Designing an antibody against a fungal ricin B lectin domain

The target is a ricin B lectin domain-containing protein from the fungus Paramarasmius palmivorus, and the sequence used here may be just one domain of it. The binding site is a patch of loops and neighbouring strands that mixes polar, acidic and nonpolar side chains. The binder is an antibody Fv, with VH and VL each numbered sequentially.

Target sequence: MPLPTQYYKVSNGGLFLALASETPNTPLSLQQDDGSSQMKWHTENQAGGAYYYLFSFYDGSTRKLGATVTTALAPDADVVGGTASKQWVITHAPGAASDIYSIVINGYAVTNNNGLVQLEAFDSTASSVPANQQWSFTKWQ

Starting design: VH: QVQLQQSGAELMKPGASVKISCKATGYSISERLLAWVKQRPGHGLEWIGEIDPRNGDTNYNEKFKGKATFTADTSSNTAYMQLSSLTSEDSAVYYCARITKRHKIMHYWGQGTTLTVSS VL: DIQMTQTTSSLSASLGDRVTISCRASQDIDRYLNWYQQKPDGTVKLLIYYALVLLSGVPSRFSGSGSGTDYSLTISNLEQEDIATYFCQQGYDDSLTFGGGTKLEIK

Here is the predicted structure of the unmutated complex.
């Protein structure tokens, strides 16, 4: 169940995924919706499958900061903006509303850890996704 | 929702040992590193070190090696710091804090435990 | 160890003012710098991490800036609740250090 390549707001718990600076290695954050381009995510499907880049949109197609992890993939790893972007597996969360997805790399999910955006272990065999790993993708205006 | 609750104030004599607890609610301590911080009156904050409660791995500030010992009990969701061979210089408020690995962010802090060492 | 210096130990300002609290590192810390607020009752809260990222729920009148060795915390439109001591902390190496703190009082 693929997301179309599109600009989205990405939210959990009423807060919106944001990148506050174009400087590489800046942690992603969760903020109240302020309409700013810091919360504008180009979600770009790769190879027609479940793999996506998540780009923060800043100055067009020639320079893109993607959601990535610059440390080992592990619990408590920070998700950051970077030029060496990673491909994420984005799939519909079982049992959730149609706009709710998990965002996963190699067994680790993007997680709202009490306002910090970090990786945690992802149980692909579970019948439901934990609430803090459920991300709403809504079209950018 | 996330809370770190520390044990109460302690009054100790020089040469004794004390153990300060930090009980977490709202998450499992095995999920995150936990740091300990010292604050003396008129002095700033000093990082004592941190523990990974999952495996017991520790990283101590060199200044506190031999003074502080960290342990954790994941079944009670509680971390501990023991201070040995107490002197008046150990009189301070001690905090525990949940700390991240990469940016070393002390996201949640306990309320602090006042230790008084008097002869 | 990396020395963190807050040259202003005490600062007095009026409600509604803009204040800036400085923090200098003894070496480049590549924005691995966090700001904390300690209220008079001893309660400590994170405000800003990675020099400029505001923690969700912290009022937007707080902001952080800086790079390299020089960092600052700015508080615009001071409110009564901003009476506190403010600490910077580097997380660049494995031996974390704090600045000496800046006590803010409102007249």
């Amino acid at each position: 169940m693929p997301l179309p390549t599109q600009y989205y707001k990405v939210s959990n718990g009423g807060l919106f995924l944001a990148l506050a600076s174009e400087t590489p290695n800046t942690p992603l954050s969760l903020q109240q919706d302020d309409g700013s381009s810091q919360m504008k995510w180009h979600t770009e499907n790769q190879a027609g499958g479940a793999y996506y880049y998540l780009f923060s949109f800043y100055d067009g197609s020639t320079r893109k900061l993607g959601a990535t992890v610059t440390t080992a993939l592990a619990p408590d790893a920070d998700v950051v903006g970077g030029t060496a972007s990673k491909q994420w597996v984005i799939t519909h969360a079982p049992g959730a509303a149609s706009d709710i997805y998990s965002i996963v790399i190699n067994g680790y999910a993007v997680t709202n850890n009490n306002g910090l955006v970090q990786l945690e272990a992802f149980d692909s065999t579970a019948s439901s996704v934990p609430a803090n790993q459920q991300w709403s993708f809504t079209k950018w205006q | 929702q996330v809370q770190l609750q520390q044990s109460g104030a302690e009054l100790m004599k020089p040469g004794a040992s004390v153990k300060i607890s930090c009980k977490a609610t709202g998450y499992s301590i095995s999920e995150r590193l936990l740091a300990w911080v010292k604050q003396r009156p008129g002095h700033g904050l000093e990082w004592i070190g941190e523990i990974d409660p999952r495996n017991g791995d520790t990283n101590y500030n060199e200044k506190f090696k031999g003074k502080a010992t960290f342990t954790a009990d994941t079944s009670s969701n509680t971390a501990y710091m023991q201070l040995s061979s107490l002197t008046s210089e150990d009189s301070a408020v001690y905090y525990c804090a949940r700390i991240t690995k990469r940016h070393k962010i002390m996201h949640y802090w306990g309320q602090g435990t006042t230790l008084t060492v008097s002869s | 160890d990396i020395q963190m210096t807050q040259t202003t130990s005490s600062l007095s300002a009026s409600l509604g003012d803009r204040v800036t609290i400085s923090c200098r590192a003894s070496q480049d810390i590549d924005r691995y710098l966090n700001w904390y607020q300690q209220k008079p009752d001893g309660t400590v809260k994170l405000l800003i991490y990675y020099a400029l990222v505001l923690l969700s729920g912290v009022p937007s009148r707080f902001s952080g800036s800086g790079s390299g060795t020089d960092y600052s915390l700015t508080i615009s439109n001071l409110e009564q609740e901003d009476i506190a001591t403010y600490f910077c902390q580097q997380g660049y190496d494995d031996s974390l250090t704090f600045g000496g703190g800046t006590k803010l009082e409102i007249k």

Nothing here is measured: the structures are computed, and every effect on binding reflects how a model judges the predicted interface.

At the start, VL lies along the target's stretch from Ser21 to Gln31, which includes Asn25 and Pro27. VH faces the target's acidic Asp76, Asp78 and Glu120, and both chains reach its Asn114–Leu116 segment. Each round applies substitutions to the best design so far and is compared with that design.

Round 1 changes VL arginine 31 to asparagine and VL valine 53 to methionine. The model finds this design much less likely to bind. Arg31, in CDR-L1, originally rests against the target's Thr23, while Val53, in CDR-L2, just grazes Thr26, Pro27 and Ser29. The variant cannot be placed reliably on the target. Asparagine may be too short or methionine too long, but the pair cannot be separated, and both are dropped.

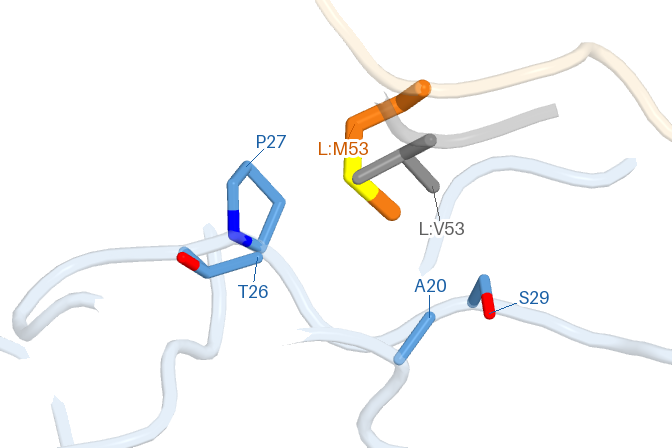
VL valine 53 to methionine near target Ala20, Thr26, Pro27 and Ser29, with the old side chain in gray, the new one in orange and target residues in blue. Here and below, any dashes link polar atoms that lie close in one sampled model; the text follows the consensus of the predictions, so the two can differ.

Round 2 takes VL tyrosine 49 to glycine and VL leucine 54 to tyrosine. Computed binding falls sharply, so neither stays. The framework residue Tyr49 normally covers the target's Pro27 and Leu116, and Leu54 in CDR-L2 hydrogen bonds through its backbone to Gln31. No dependable complex emerges afterwards. Glycine removes a ring that bridges two nonpolar parts of the site, a plausible cause, although the bulkier residue at 54 could contribute.

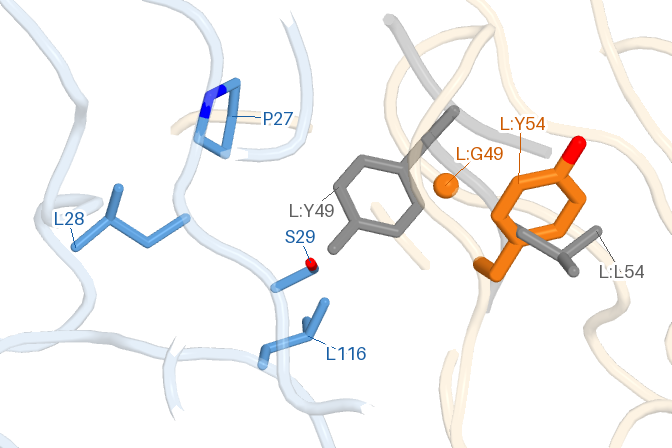
VL tyrosine 49 to glycine and leucine 54 to tyrosine, with target Pro27, Leu28, Ser29 and Leu116.

In round 3, VH histidine 107 goes to tyrosine and VL leucine 52 to proline. The pair is predicted to be strongly deleterious and is discarded. His107, in CDR-H3, hydrogen bonds to the backbone of target Asn114 and sits against Asn114 and Leu116. Leu52, in CDR-L2, touches Ser21. With the docking now uncertain, we can only infer that tyrosine overfills the histidine's space, that proline distorts CDR-L2, or both.

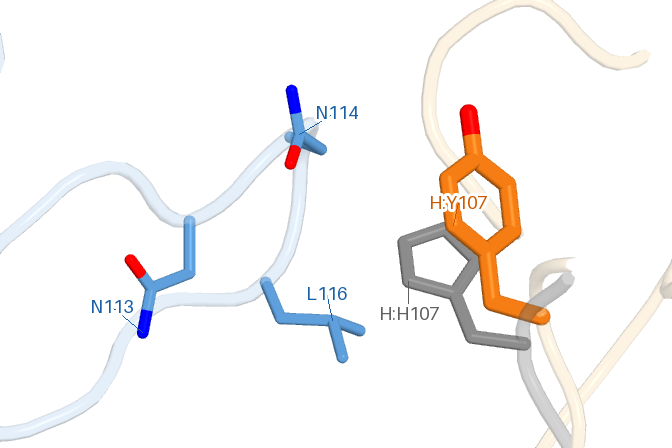
VH histidine 107 to tyrosine beside target Asn113, Asn114 and Leu116.

Round 4 substitutes in CDR-L2: VL tyrosine 50 to methionine and serine 56 to leucine. Computed binding drops steeply, and the starting design stays in place. Tyr50 lies across the target's Asn25, Thr26 and Pro27, whereas Ser56 only skims Leu15 and Leu30. The model settles on no convincing arrangement for the variant. Aromatic rings pack well on proline, so losing the tyrosine is the likelier cause, though it is not tested alone.

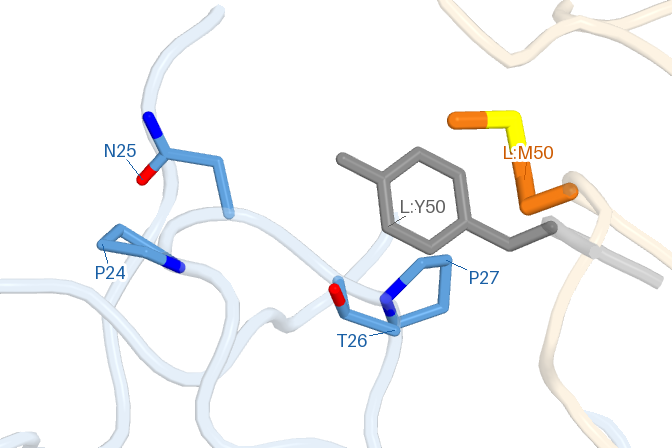
VL tyrosine 50 to methionine against target Pro24, Asn25, Thr26 and Pro27.

Round 5 changes VL tyrosine 32 to proline in CDR-L1. This is predicted to be deleterious and is not kept. The tyrosine's hydrogen bond to target Asn25 disappears, and proline makes no lasting contact. VL Val53 settles onto Ala20 and Pro27, but VH Arg102 loses its hydrogen bonds to Asn25 and Thr70, and VH Arg32 its packing on Asp76. Such scattered effects suggest that proline's constrained backbone shifts how the Fv sits.

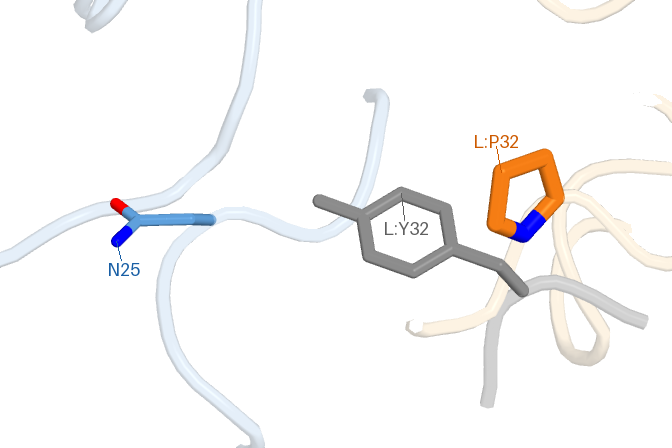
VL tyrosine 32 to proline next to target Asn25.

Round 6 pairs VH histidine 103 to arginine with VL arginine 31 to histidine. By the model, the design is much more likely to bind, and it becomes the best design so far. His103, in CDR-H3, only packs against the target's Pro27 and Asp78. Arginine keeps that packing, adds a salt bridge to Asp78 and hydrogen bonds to the backbone of Asn25. VL His31 touches Thr23 as its predecessor does. The gain comes despite VH Arg102 losing its hydrogen bonds and VH Arg32 its packing on Asp76. A long, positive side chain beside an aspartate is an appealing explanation, but the credit belongs to the pair.

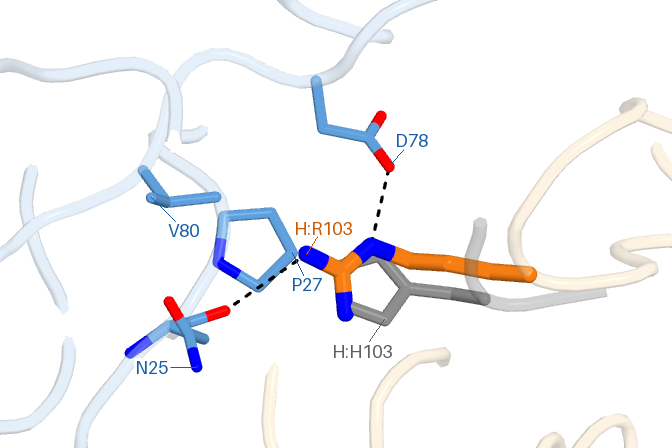
VH histidine 103 to arginine among target Asn25, Pro27, Asp78 and Val80.

Round 7 turns VH arginine 102 to tyrosine, also in CDR-H3. Computed binding goes up, and the substitution is carried forward. By now the arginine merely leans on the target's Thr71 and Ala77. Tyrosine holds both and extends the packing to Asp76, while VH Arg103 and VL Tyr32 each gain a hydrogen bond to Asn25. The position appears to need surface coverage more than charge, which suits a broad ring.

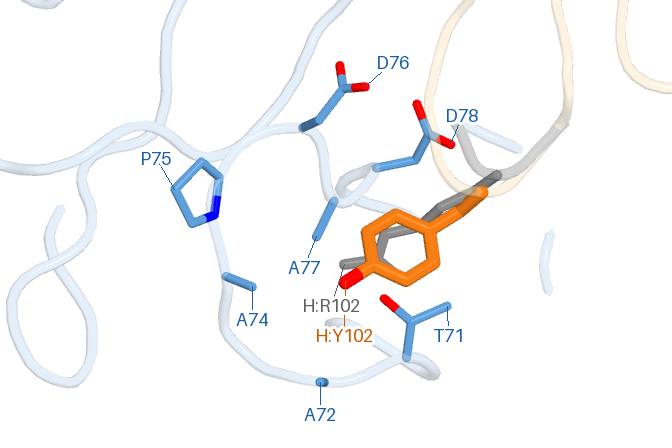
VH arginine 102 to tyrosine along the target's Thr71, Asp76 and Ala77.

Round 8 changes VH arginine 98 to tyrosine and VL leucine 55 to tyrosine. The predicted effect is neutral, and neither is adopted. At the base of CDR-H3, Arg98 hydrogen bonds to target Asn114. That bond goes, as does the one from VH His107 to the Asn114 backbone. In CDR-L2, however, a leucine that hardly reaches Leu116 becomes a tyrosine that bonds to the Asn114 backbone and packs on Gly115 and Leu116. VL Ser56 also bonds to the backbone of Leu30. The gains seem to offset the losses.

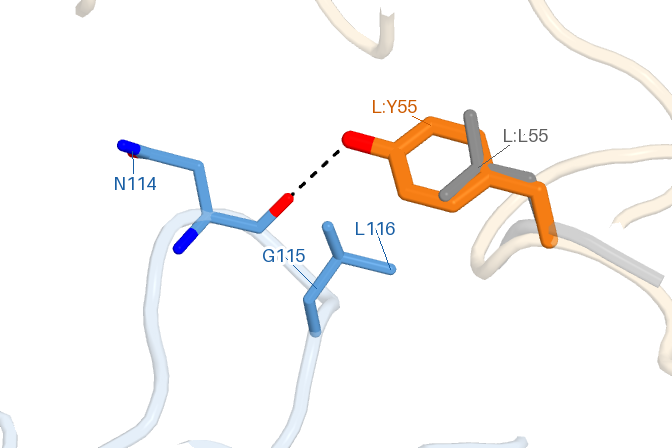
VL leucine 55 to tyrosine beside target Asn114, Gly115 and Leu116.

Round 9 takes VH arginine 32 to lysine and VH isoleucine 105 to arginine. The model predicts a benefit, making this the best design so far. In CDR-H1, Arg32 has a hydrogen bond to target Asn113 and a salt bridge to Glu120, whereas lysine forms salt bridges to both Asp76 and Glu120. In CDR-H3, Ile105 has no stable contact, but arginine reaches Asp78 with a salt bridge. VH Lys101 loses its backbone bond and packing with Asp76. Better charge pairing probably outweighs that loss, though each substitution's share is unknown.

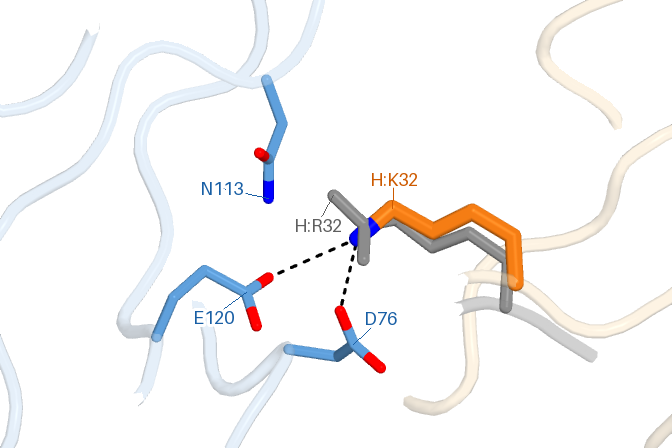
VH arginine 32 to lysine near target Asp76, Asn113 and Glu120.

Round 10 changes VL tyrosine 32 to serine. Computed binding holds level, and tyrosine stays. In this background neither residue contacts the target consistently. VH Arg103 loses its links to the Asn25 backbone and Asp78 at no evident cost. The ring looks dispensable here, which fits the idea that proline's earlier penalty comes from its backbone, although the surrounding design has since changed.

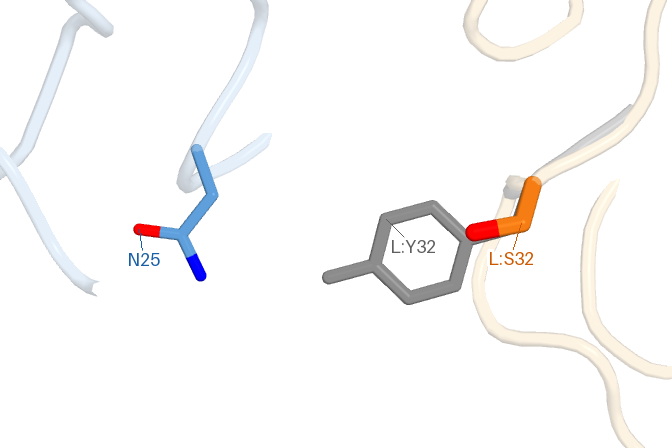
VL tyrosine 32 to serine near target Asn25.

Round 11 combines VH arginine 105 to proline with VL leucine 52 to tyrosine. The result is less likely to bind, by the model, and is set aside. Proline gives up the salt bridge to target Asp78. Tyr52 keeps the Ser21 contact and adds packing and a hydrogen bond at Thr26, and VH Lys32 packs on Asp76, but VL Tyr50 loses a hydrogen bond to the Pro24 backbone. Lost charge or a stiffer CDR-H3 may outweigh the additions, or the larger residue at 52 may disturb Tyr50.

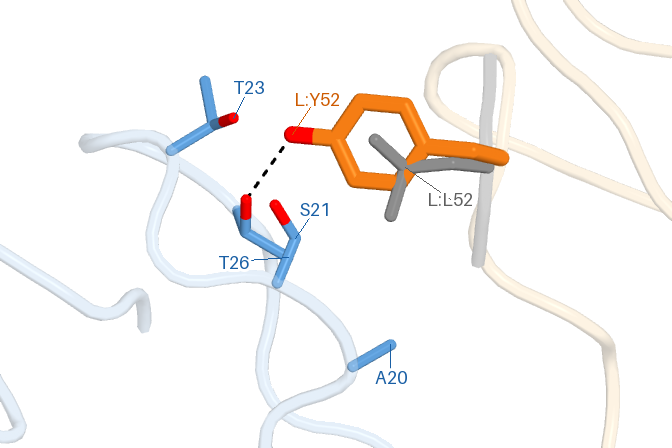
VL leucine 52 to tyrosine with target Ala20, Ser21, Thr23 and Thr26.

In round 12, VH arginine 103 goes to lysine. This is predicted to be neutral, so arginine remains. Lysine keeps the positive charge but maintains neither the hydrogen bond to the target's Asn25 backbone nor the salt bridge to Asp78. Those contacts thus appear optional at this stage, perhaps because VH Arg105 now also pairs with Asp78.

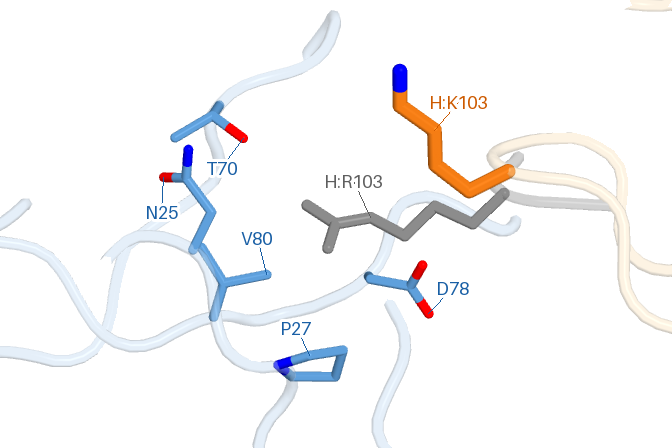
VH arginine 103 to lysine among target Asn25, Pro27, Thr70 and Asp78.

Round 13 changes VL tyrosine 49 to threonine and VL leucine 55 to proline. Computed binding goes down a long way, and both are discarded. Threonine loses the target's Pro27 and scarcely reaches Leu116, though Pro55 packs on Leu116 more than leucine does. VH Arg98, His107 and Tyr108 all lose interactions with Asn114. New contacts from VH Thr100 and Lys101 to Asp76, and from VL Leu52 to Ala20, do not compensate. As in round 2, removing the ring at 49 accompanies a large predicted loss, again with a second substitution clouding the cause.

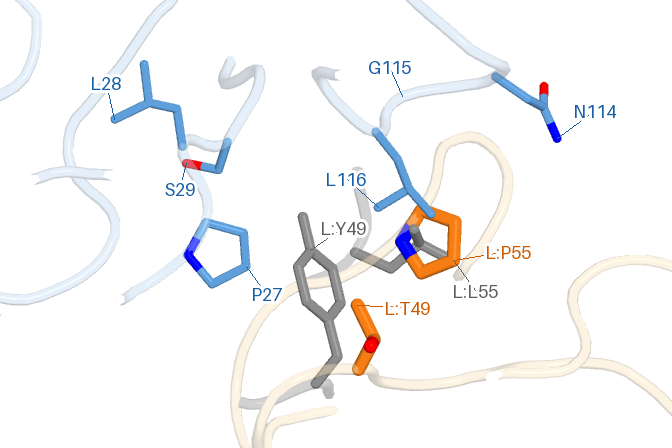
VL tyrosine 49 to threonine and leucine 55 to proline, with target Pro27, Asn114, Gly115 and Leu116.

Round 14 takes VH tyrosine 108 to proline and VL leucine 55 to isoleucine. The model calls the pair deleterious, and it is dropped. Tyr108, at the end of CDR-H3, packs against target Asn114, which proline only brushes. Isoleucine, like leucine, stays at the fringe of Leu116. VH Val2 and His107 pick up contacts with Asn114 and VH Lys101 with Asp76, but VH Arg98 loses Asn114 and VH Arg103 loses Asn25 and Asp78. Since little changes at VL 55, the proline is the more probable cause.

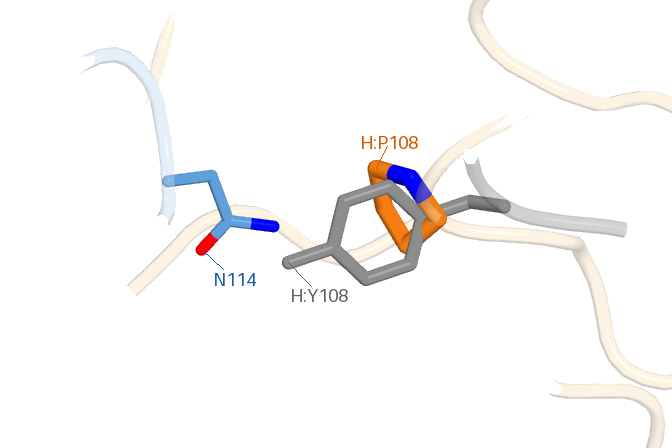
VH tyrosine 108 to proline beside target Asn114.

Round 15 changes VH threonine 100 to tyrosine and VL leucine 52 to glutamine. This design is far less likely to bind, by the model, and is not kept. In CDR-H3, tyrosine packs on the target's Leu116 and Gln118, which threonine hardly touches, and Gln52 trades packing on Ser21 for a hydrogen bond. VH Lys32 adds packing on Asp76, and VH Arg105 and VL Leu55 on Leu116. Yet VH His107 loses both its Asn114 backbone bond and its hold on Leu116. The new ring may crowd the histidine out, so added contacts need not mean a better fit.

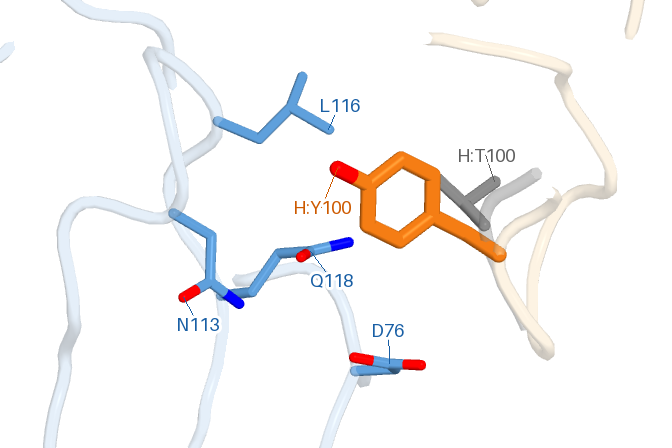
VH threonine 100 to tyrosine near target Asp76, Asn113, Leu116 and Gln118.

Round 16 pairs VH glutamate 31 to leucine with VL tyrosine 32 to tryptophan. Computed binding is essentially unchanged, and neither is retained. VH 31, in CDR-H1, stays at the margin of target Asp76 either way. Tryptophan reaches Pro27, which tyrosine does not, and VH Lys101 packs on Asp76, while VH Arg103 again lets go of Asn25 and Asp78. This looks like an even exchange.

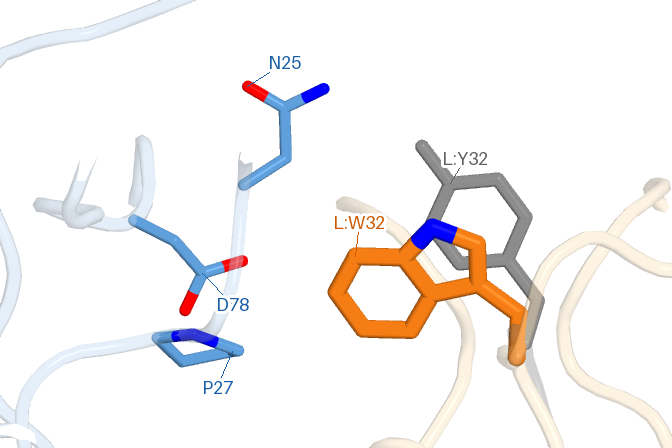
VL tyrosine 32 to tryptophan with target Asn25, Pro27 and Asp78.

Round 17 changes VH tyrosine 108 to serine and VL valine 53 to tryptophan. The predicted effect is strongly deleterious, and both are discarded. The model no longer finds a reliable way to dock the Fv. Serine is probably too small to replace the ring against target Asn114, and tryptophan may not fit where valine skims Thr26, Pro27 and Ser29. Either would be consistent with earlier rounds at these positions.

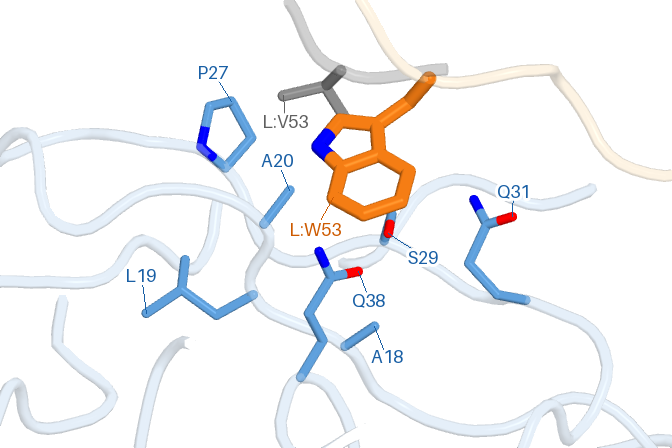
VL valine 53 to tryptophan near target Ala20, Pro27, Ser29 and Gln31.

The best design overall is the one from round 9, carrying VH Lys32, Tyr102, Arg103 and Arg105, and VL His31. It is predicted to be much more likely to bind than the starting design, and the model is confident in its interface.

Final design: VH: QVQLQQSGAELMKPGASVKISCKATGYSISEKLLAWVKQRPGHGLEWIGEIDPRNGDTNYNEKFKGKATFTADTSSNTAYMQLSSLTSEDSAVYYCARITKYRKRMHYWGQGTTLTVSS VL: DIQMTQTTSSLSASLGDRVTISCRASQDIDHYLNWYQQKPDGTVKLLIYYALVLLSGVPSRFSGSGSGTDYSLTISNLEQEDIATYFCQQGYDDSLTFGGGTKLEIK

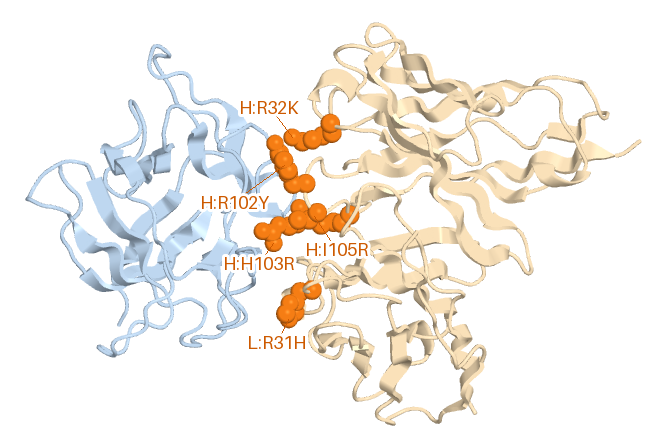
The whole final complex, with the target in pale blue, the binder in pale orange and side chains that differ from the start as orange spheres.

So what does this target want? The predictions favor positive side chains facing its acidic residues: lysine at VH 32 for Asp76 and Glu120, and arginine at VH 105 and 103 for Asp78, with lysine tolerated at 103. At VH 102 they favor a tyrosine covering Thr71, Asp76 and Ala77, the one gain traced to a single substitution.

They also favor keeping the rings already in place: VL Tyr49 across the target's Pro27 and Leu116, VL Tyr50 along Pro24 to Pro27, and VH His107 and Tyr108 around Asn114, supported by VH Arg98. VL His31 on Thr23, VL Leu52 on Ser21 and the backbone of VL Leu54 at Gln31 complete the interface, while VL 32 accepts serine or tryptophan.

The predictions disfavor replacing those interface rings with small or flexible side chains, adding bulk at VL 53 or VH 100, and introducing proline into the binding loops. Most of these warnings come from paired substitutions, so they are firmer about the combinations than about any one residue.